The starting design was a 79-residue minibinder modelled against a largely helical surface of its target, an ECF-subfamily RNA polymerase sigma-24 subunit from Sphingobacteriaceae (possibly a single domain of it). All structures and binding outcomes described here were predicted, not measured.

Target sequence: MPDLIDRLQKSDEQAFADIFQAYWKKLFAAAYRRVNDEQLAQDITQEIFMQLWDKRESLNVTTANLEFYLLRSVKNKVINHFNSSQVKQHVLQKVMYRMEEMQDEVHDPKRYRELESFVASEVDRFPQTMKAIFLMRSDQLSIRQIAQNLNLAEQTVKNNITEALNRLRSSLNKKFMDEDLAVLFVAATLLIKH

Starting design: MTLDEQILELEREAAREMVRLREVEGPHFSPEAKELFRRFLRIPGRFDQVVGDPDQAEEKRRVIAELEEVLAKVRELRR

Modelled complex:
């Protein structure tokens, strides 16, 4: 029997259907577990399979490692979604909160306190202006309100927020070796209303 | 062919029709195609609740009807 990836690379639609049927539920569950939004999880799943088809001729994947490739694609799509989102703190807060519920390590009260203490210590090390901006943002002040309170340009406030989040994400990834957790927890610390 | 087997074959047929639609629409699905794909992905939660249960034939027939409707709309959109 010809290998599934070899058949897929020859534009065999039945090979695509067999791959889709074998993996779509697993990919959807993995995406949903991370984003806890049915429509977003559906869109991620759709994107992964359509990219698989679009790039079929140039795939550097074997049938034996196809599952790992697809699940890594879920992780990357979720991470890229959070990194590219500049905007809806409410949406990020809901996603971060729900992913905490799905990951055993984050549901552990000791683990949560460890993360919270680490973030607090990192924020204490921020330059004074960046620390002030970050704390006001976590108190739900708008960028305009922060700029007025500190007598700064709005763009300066935005730049400091971006840098603060980058520092926290990098430090959390180094400490816990989990970039998904770092992204999610940083977003949650800015949106703590639970 | 059992109802379970009919559902699984319709899922494979829907996957084939989605890639055929992709070839026609190009690198971006229309909003209508995206919604059909989302609708298609919602159906399996209903099937998972009943798969392998001979007493759930009526729900399996509803799943079949929904898959057939999705397929018909995908084929119409591809034209």

Along the binder's first helix, Ala15 and Val19 sat against a hydrophobic patch formed by target Phe16, Ala17, Phe20 and Trp53. On the second helix, Phe37, Phe40, Leu41 and Pro44 covered the area around target Phe20 and Trp24, while Phe29 in the connecting loop lay against target Gln46 and Met50. Salt bridges and hydrogen bonds bordered this core.

## Mutant 1: E23W

The first-helix change E23W ranked far worse than the starting design. Binder Glu23 had formed a hydrogen bond with target Trp53 and a salt bridge with target Arg56. The mutant could not be placed reliably on the target, plausibly because a bulky, neutral indole cannot replace a carboxylate in these interactions.

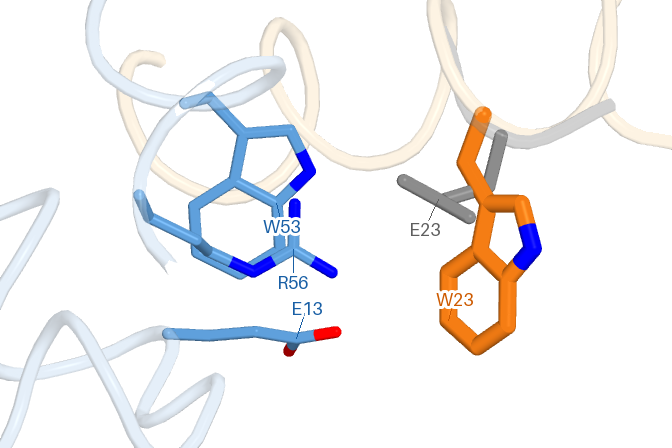
E23W is overlaid on the earlier pose, with the old side chain gray, the new one orange, and target Glu13, Trp53 and Arg56 blue. Each close-up shows one of several predicted models, with close polar atoms joined by dashes; some don't hold up in repeat predictions, and the text doesn't count them.

## Mutant 2: E23Y, F37M, D48E

Together, E23Y, F37M and D48E were predicted to weaken binding. They removed the charge facing target Arg56, replaced the ring against target Phe20 and Gln46, and lengthened the acid paired with target Lys25. No dependable binding geometry emerged, and the loss could not be assigned to one change.

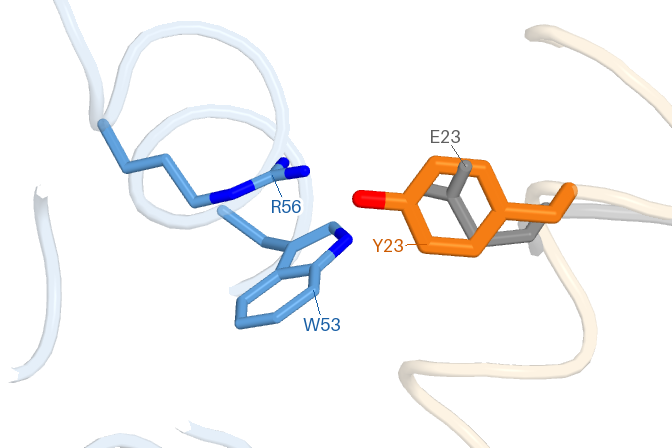
E23Y is overlaid on the earlier pose beside target Trp53 and Arg56.

## Mutant 3: M18F

M18F, in the first helix, ranked better and became the best design so far. Binder Met18 had made no consistent contact with the target, and Phe18 only grazed target Met50. The ring may have firmed up the edge of the hydrophobic interface, but so light a contact explained little.

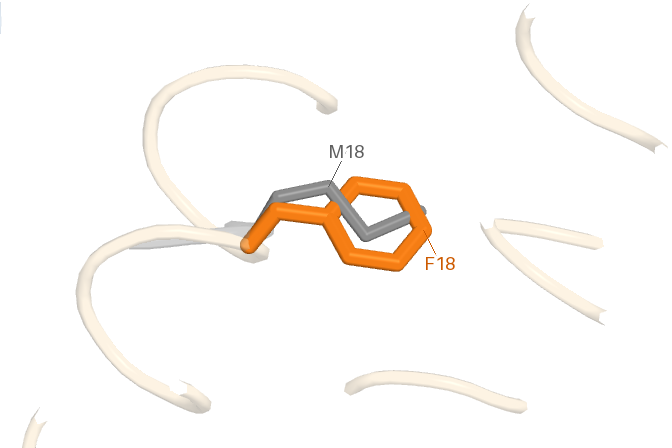
M18F is shown with no target residue near enough to be drawn.

## Mutant 4: F40L

Predicted affinity stayed about level with F40L, and the change was not kept at this step. Leucine rested against target Phe20 from the second helix, as phenylalanine had, suggesting that this contact did not require an aromatic ring.

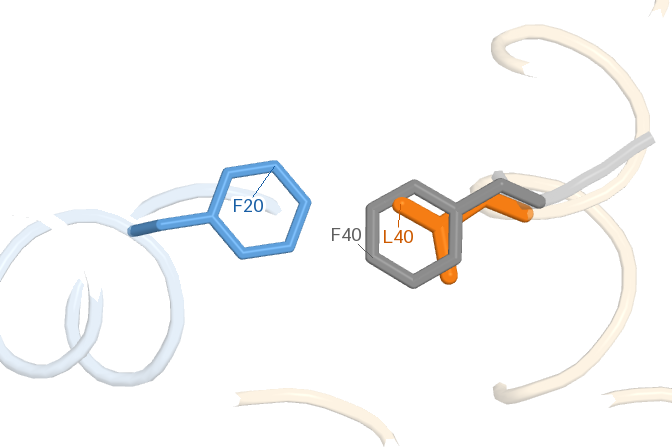
F40L is shown beside target Phe20.

## Mutant 5: R12W, R20H, D48E

The combination of R12W, R20H and D48E was expected to hurt binding severely. Binder Arg12 had hydrogen-bonded to target Gln21, while Arg20 and Asp48 had paired with target Glu13 and Lys25, respectively. The mutant's position on the target was uncertain. Crowding by tryptophan or a lost salt bridge at the shorter, mostly neutral histidine could have been responsible, although D48E could not be excluded.

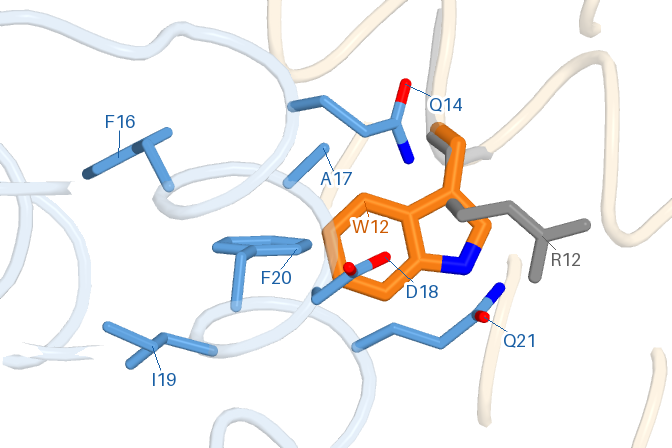
R12W is overlaid on the earlier pose near target residues including Ala17, Asp18 and Gln21.

## Mutant 6: L8V

L8V, early in the first helix, ranked worse than the best design so far. Binder Leu8 had been linked to target Gln21 by a backbone hydrogen bond, whereas Val8 hardly reached that residue. Binder Arg12 also lost its hydrogen bond to Gln21 and gained a salt bridge with target Asp18. Valine is branched near the backbone and less suited to helices, so it may have disturbed the local geometry.

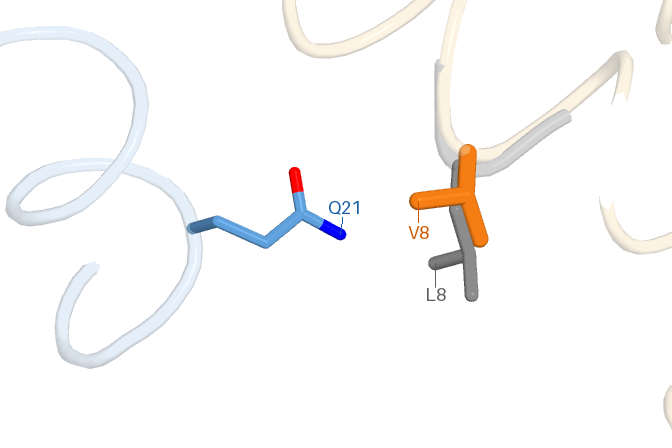
L8V is shown next to target Gln21.

## Mutant 7: A15R, R16E, F29Y

Predicted affinity fell sharply with A15R, R16E and F29Y, and no convincing complex was obtained. Binder Ala15 had nestled among target Phe16, Ala17 and Phe20, where arginine probably had too little room. R16E put a negative charge near target Glu13, and F29Y added a hydroxyl to the ring facing target Gln46 and Met50. Crowding and repulsion were both plausible causes, but their effects were not separated.

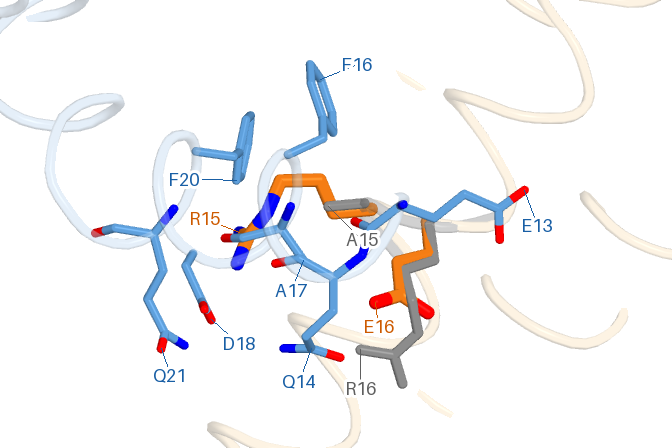
A15R and R16E are overlaid on the earlier pose near target residues including Glu13, Phe16, Ala17 and Phe20.

## Mutant 8: R12A, E25Q, F40L

R12A, E25Q and F40L were jointly predicted to strengthen binding, and all were carried forward with M18F. Binder Ala12 gave up arginine's hydrogen bond and merely brushed target Gln14, Ala17 and Gln21. Binder position 25 had no persistent target contact before or after, and Leu40 maintained the packing against target Phe20. F40L alone had been neutral, pointing to the other changes or to the combination, but the contacts did not explain the gain.

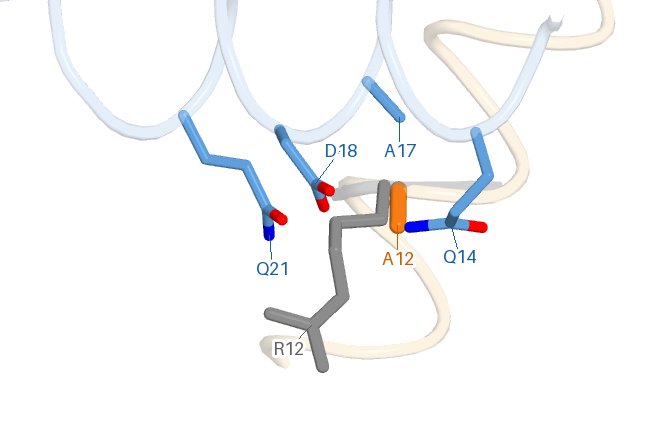
R12A is shown with target Gln14, Ala17, Asp18 and Gln21.

## Mutant 9: F37I, R42G, P44R

The second-helix changes F37I, R42G and P44R together ranked worse. Binder Ile37 still met target Gln46 but no longer Phe20, position 42 remained peripheral, and Arg44 stayed against target Trp24. Binder Glu11 gained packing against Phe20, but Leu41 lost its packing with target Trp24 and Thr45, as did Phe29 with Gln46. Removing a ring and introducing a flexible glycine may have loosened the seating of this helix, although neither change was tested alone.

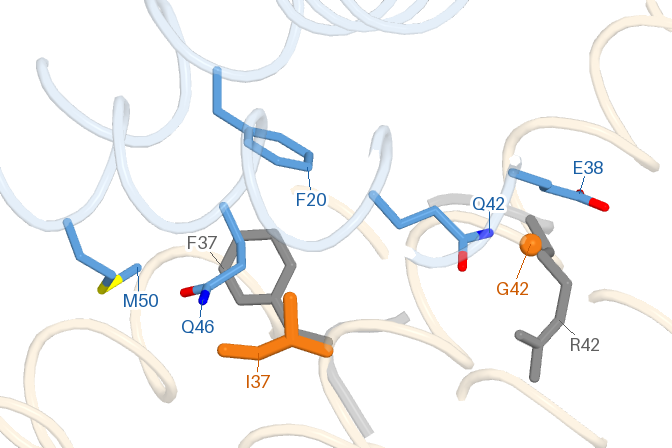
F37I and R42G are shown with target Phe20, Glu38, Gln42, Gln46 and Met50.

## Mutant 10: R16Q

R16Q, in the first helix, was predicted to weaken binding. Glutamine preserved the contact with target Glu13 and the hydrogen bond to target Gln14, though not the packing against Gln14, and binder Glu11 gained contact with target Phe20. With most contacts intact, the loss of positive charge near Glu13 was a possible cause.

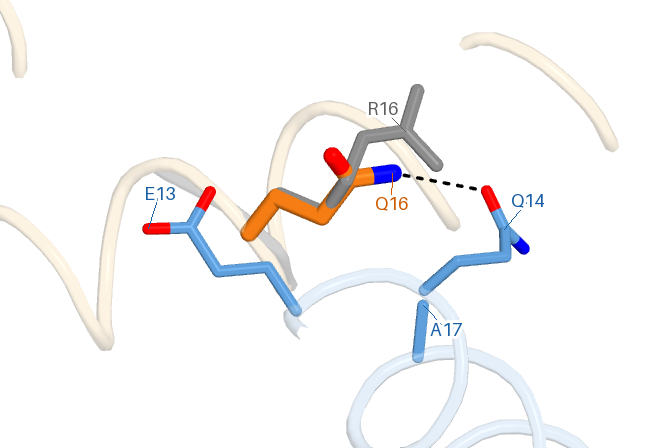
R16Q is shown beside target Glu13, Gln14 and Ala17.

## Mutant 11: P44A

With P44A, predicted affinity rose substantially, and this mutant became the best design so far. Alanine lay against target Trp24 as proline had, and binder Asp48 now packed against that ring too, while binder Arg16 lost its packing with target Gln14. Proline lacks the amide hydrogen needed for regular helical bonding, so alanine probably let the second helix settle more favorably around Trp24.

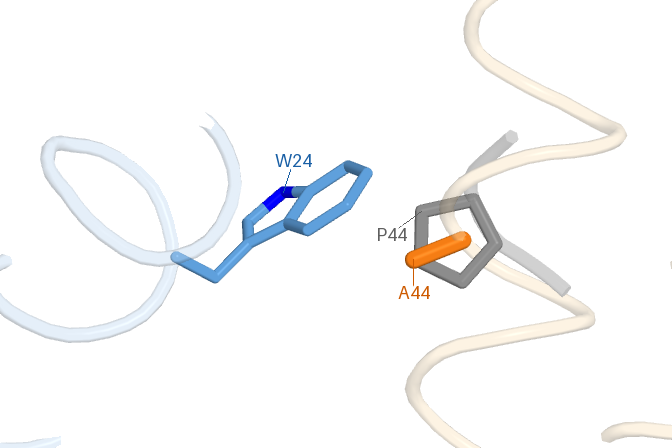
P44A is shown against target Trp24.

## Mutant 12: F29M

The loop change F29M ranked about the same and was not retained. Methionine kept the contact with target Met50 but not that with Gln46, while binder Arg22 gained a salt bridge to target Glu47. These differences may have offset each other.

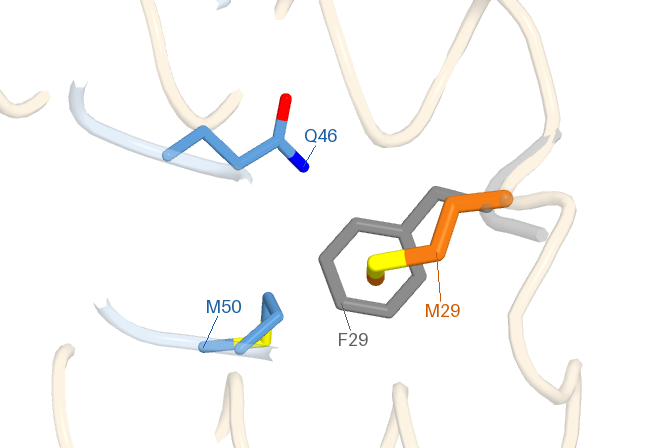
F29M is shown with target Gln46 and Met50.

## Mutant 13: A15S, R22K, L41F

A mutant carrying A15S, R22K and L41F ranked far worse. Binder Ser15 lacked alanine's contact with target Phe20, Lys22 kept the salt bridge to target Asp54 with less packing, and Phe41 met the same target residues as leucine had. Binder Phe37 gained contact with target Met50, but Asp48 no longer lay against target Trp24. A polar hydroxyl in the hydrophobic patch or extra bulk near Trp24 could have impaired the fit, though no change was isolated.

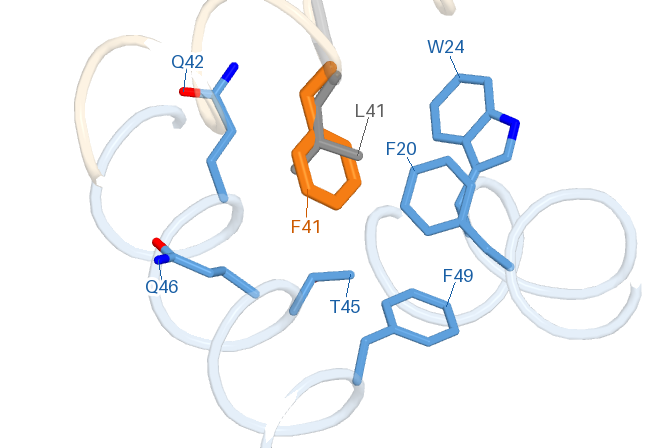
L41F is shown among target Phe20, Trp24, Gln42, Thr45, Gln46 and Phe49.

## Mutant 14: E11Q

E11Q left predicted binding essentially unchanged and was not adopted. Glutamate and glutamine at this first-helix position both made only glancing contact with target Gln21, suggesting that the charge mattered little.

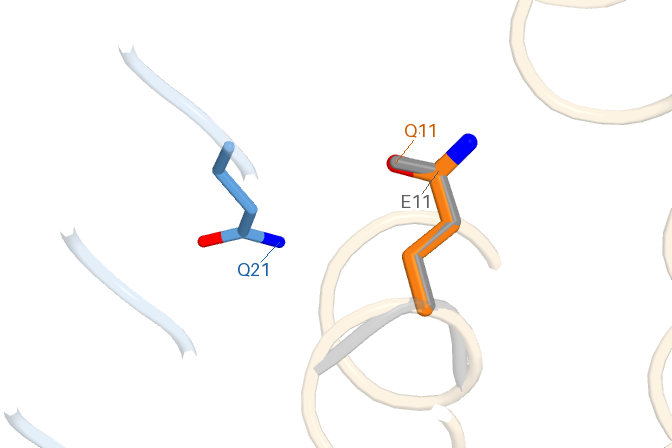
E11Q is shown near target Gln21.

## Mutant 15: A12Y, R42Y, D48V

Combining A12Y, R42Y and D48V was expected to hurt binding greatly. Binder Tyr12 packed against target Ala17, Asp18 and Gln21, while Tyr42 stayed at the margin. Target Gln21 lost its backbone hydrogen bond with binder Leu8 and bonded to Glu11 instead. Binder Val48 still lay against target Trp24 and Lys25 but could not form the salt bridge. That missing charge pair, or bulk at position 12, may have outweighed the added packing.

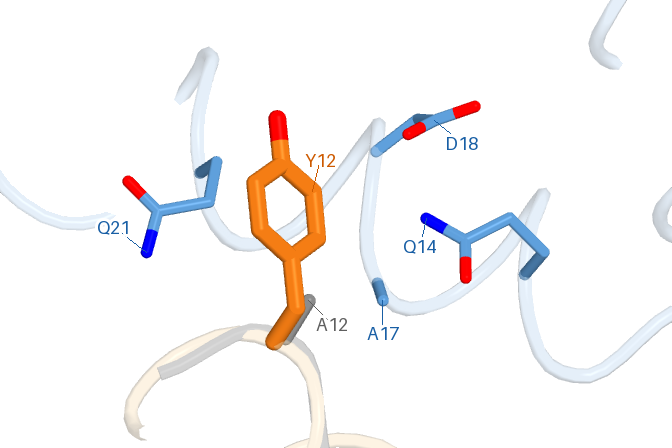
A12Y is shown with target Gln14, Ala17, Asp18 and Gln21.

## The final design and the target's preferences

The best design overall was mutant 11, which carried R12A, M18F, E25Q, F40L and P44A. It ranked far better than the start, and its interface was predicted with confidence.

Final design: MTLDEQILELEAEAAREFVRLREVQGPHFSPEAKELFRRLLRIAGRFDQVVGDPDQAEEKRRVIAELEEVLAKVRELRR

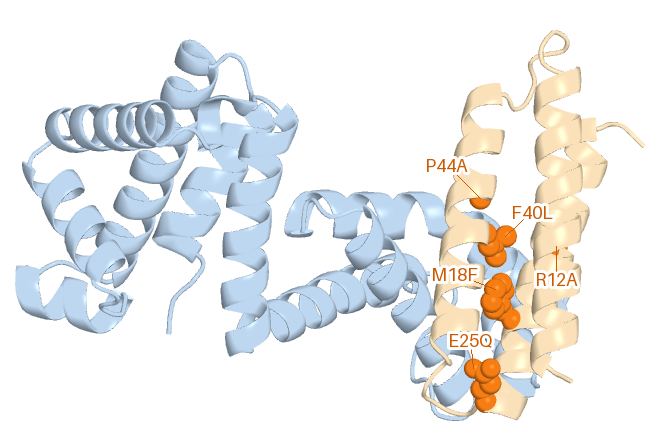
The final complex is shown with the target pale blue, the binder pale orange, and side chains that differ from the start as orange spheres.

The predictions favored a closely fitted hydrophobic core, with binder Ala15 and Val19 over target Phe16, and binder Phe37, Leu40, Leu41 and Ala44 along target Phe20 and Trp24. Single changes supported alanine over proline at binder position 44, phenylalanine over methionine at 18, and leucine over valine at 8. Position 40 accepted leucine or phenylalanine, 29 methionine or phenylalanine, and 11 glutamine or glutamate.

Around the core, the favored designs matched the target's charges: binder Arg16 and Arg20 near target Glu13, Arg22 with Asp54, Glu23 with Arg56, Arg38 with Asp43, and Asp48 with Lys25. The predictions argued against an aromatic residue at binder position 23 and against glutamine at 16. More tentatively, since these changes came in groups, they disfavored large rings at 12 or 41, larger or polar residues at 15, and replacement of Phe37 or Asp48.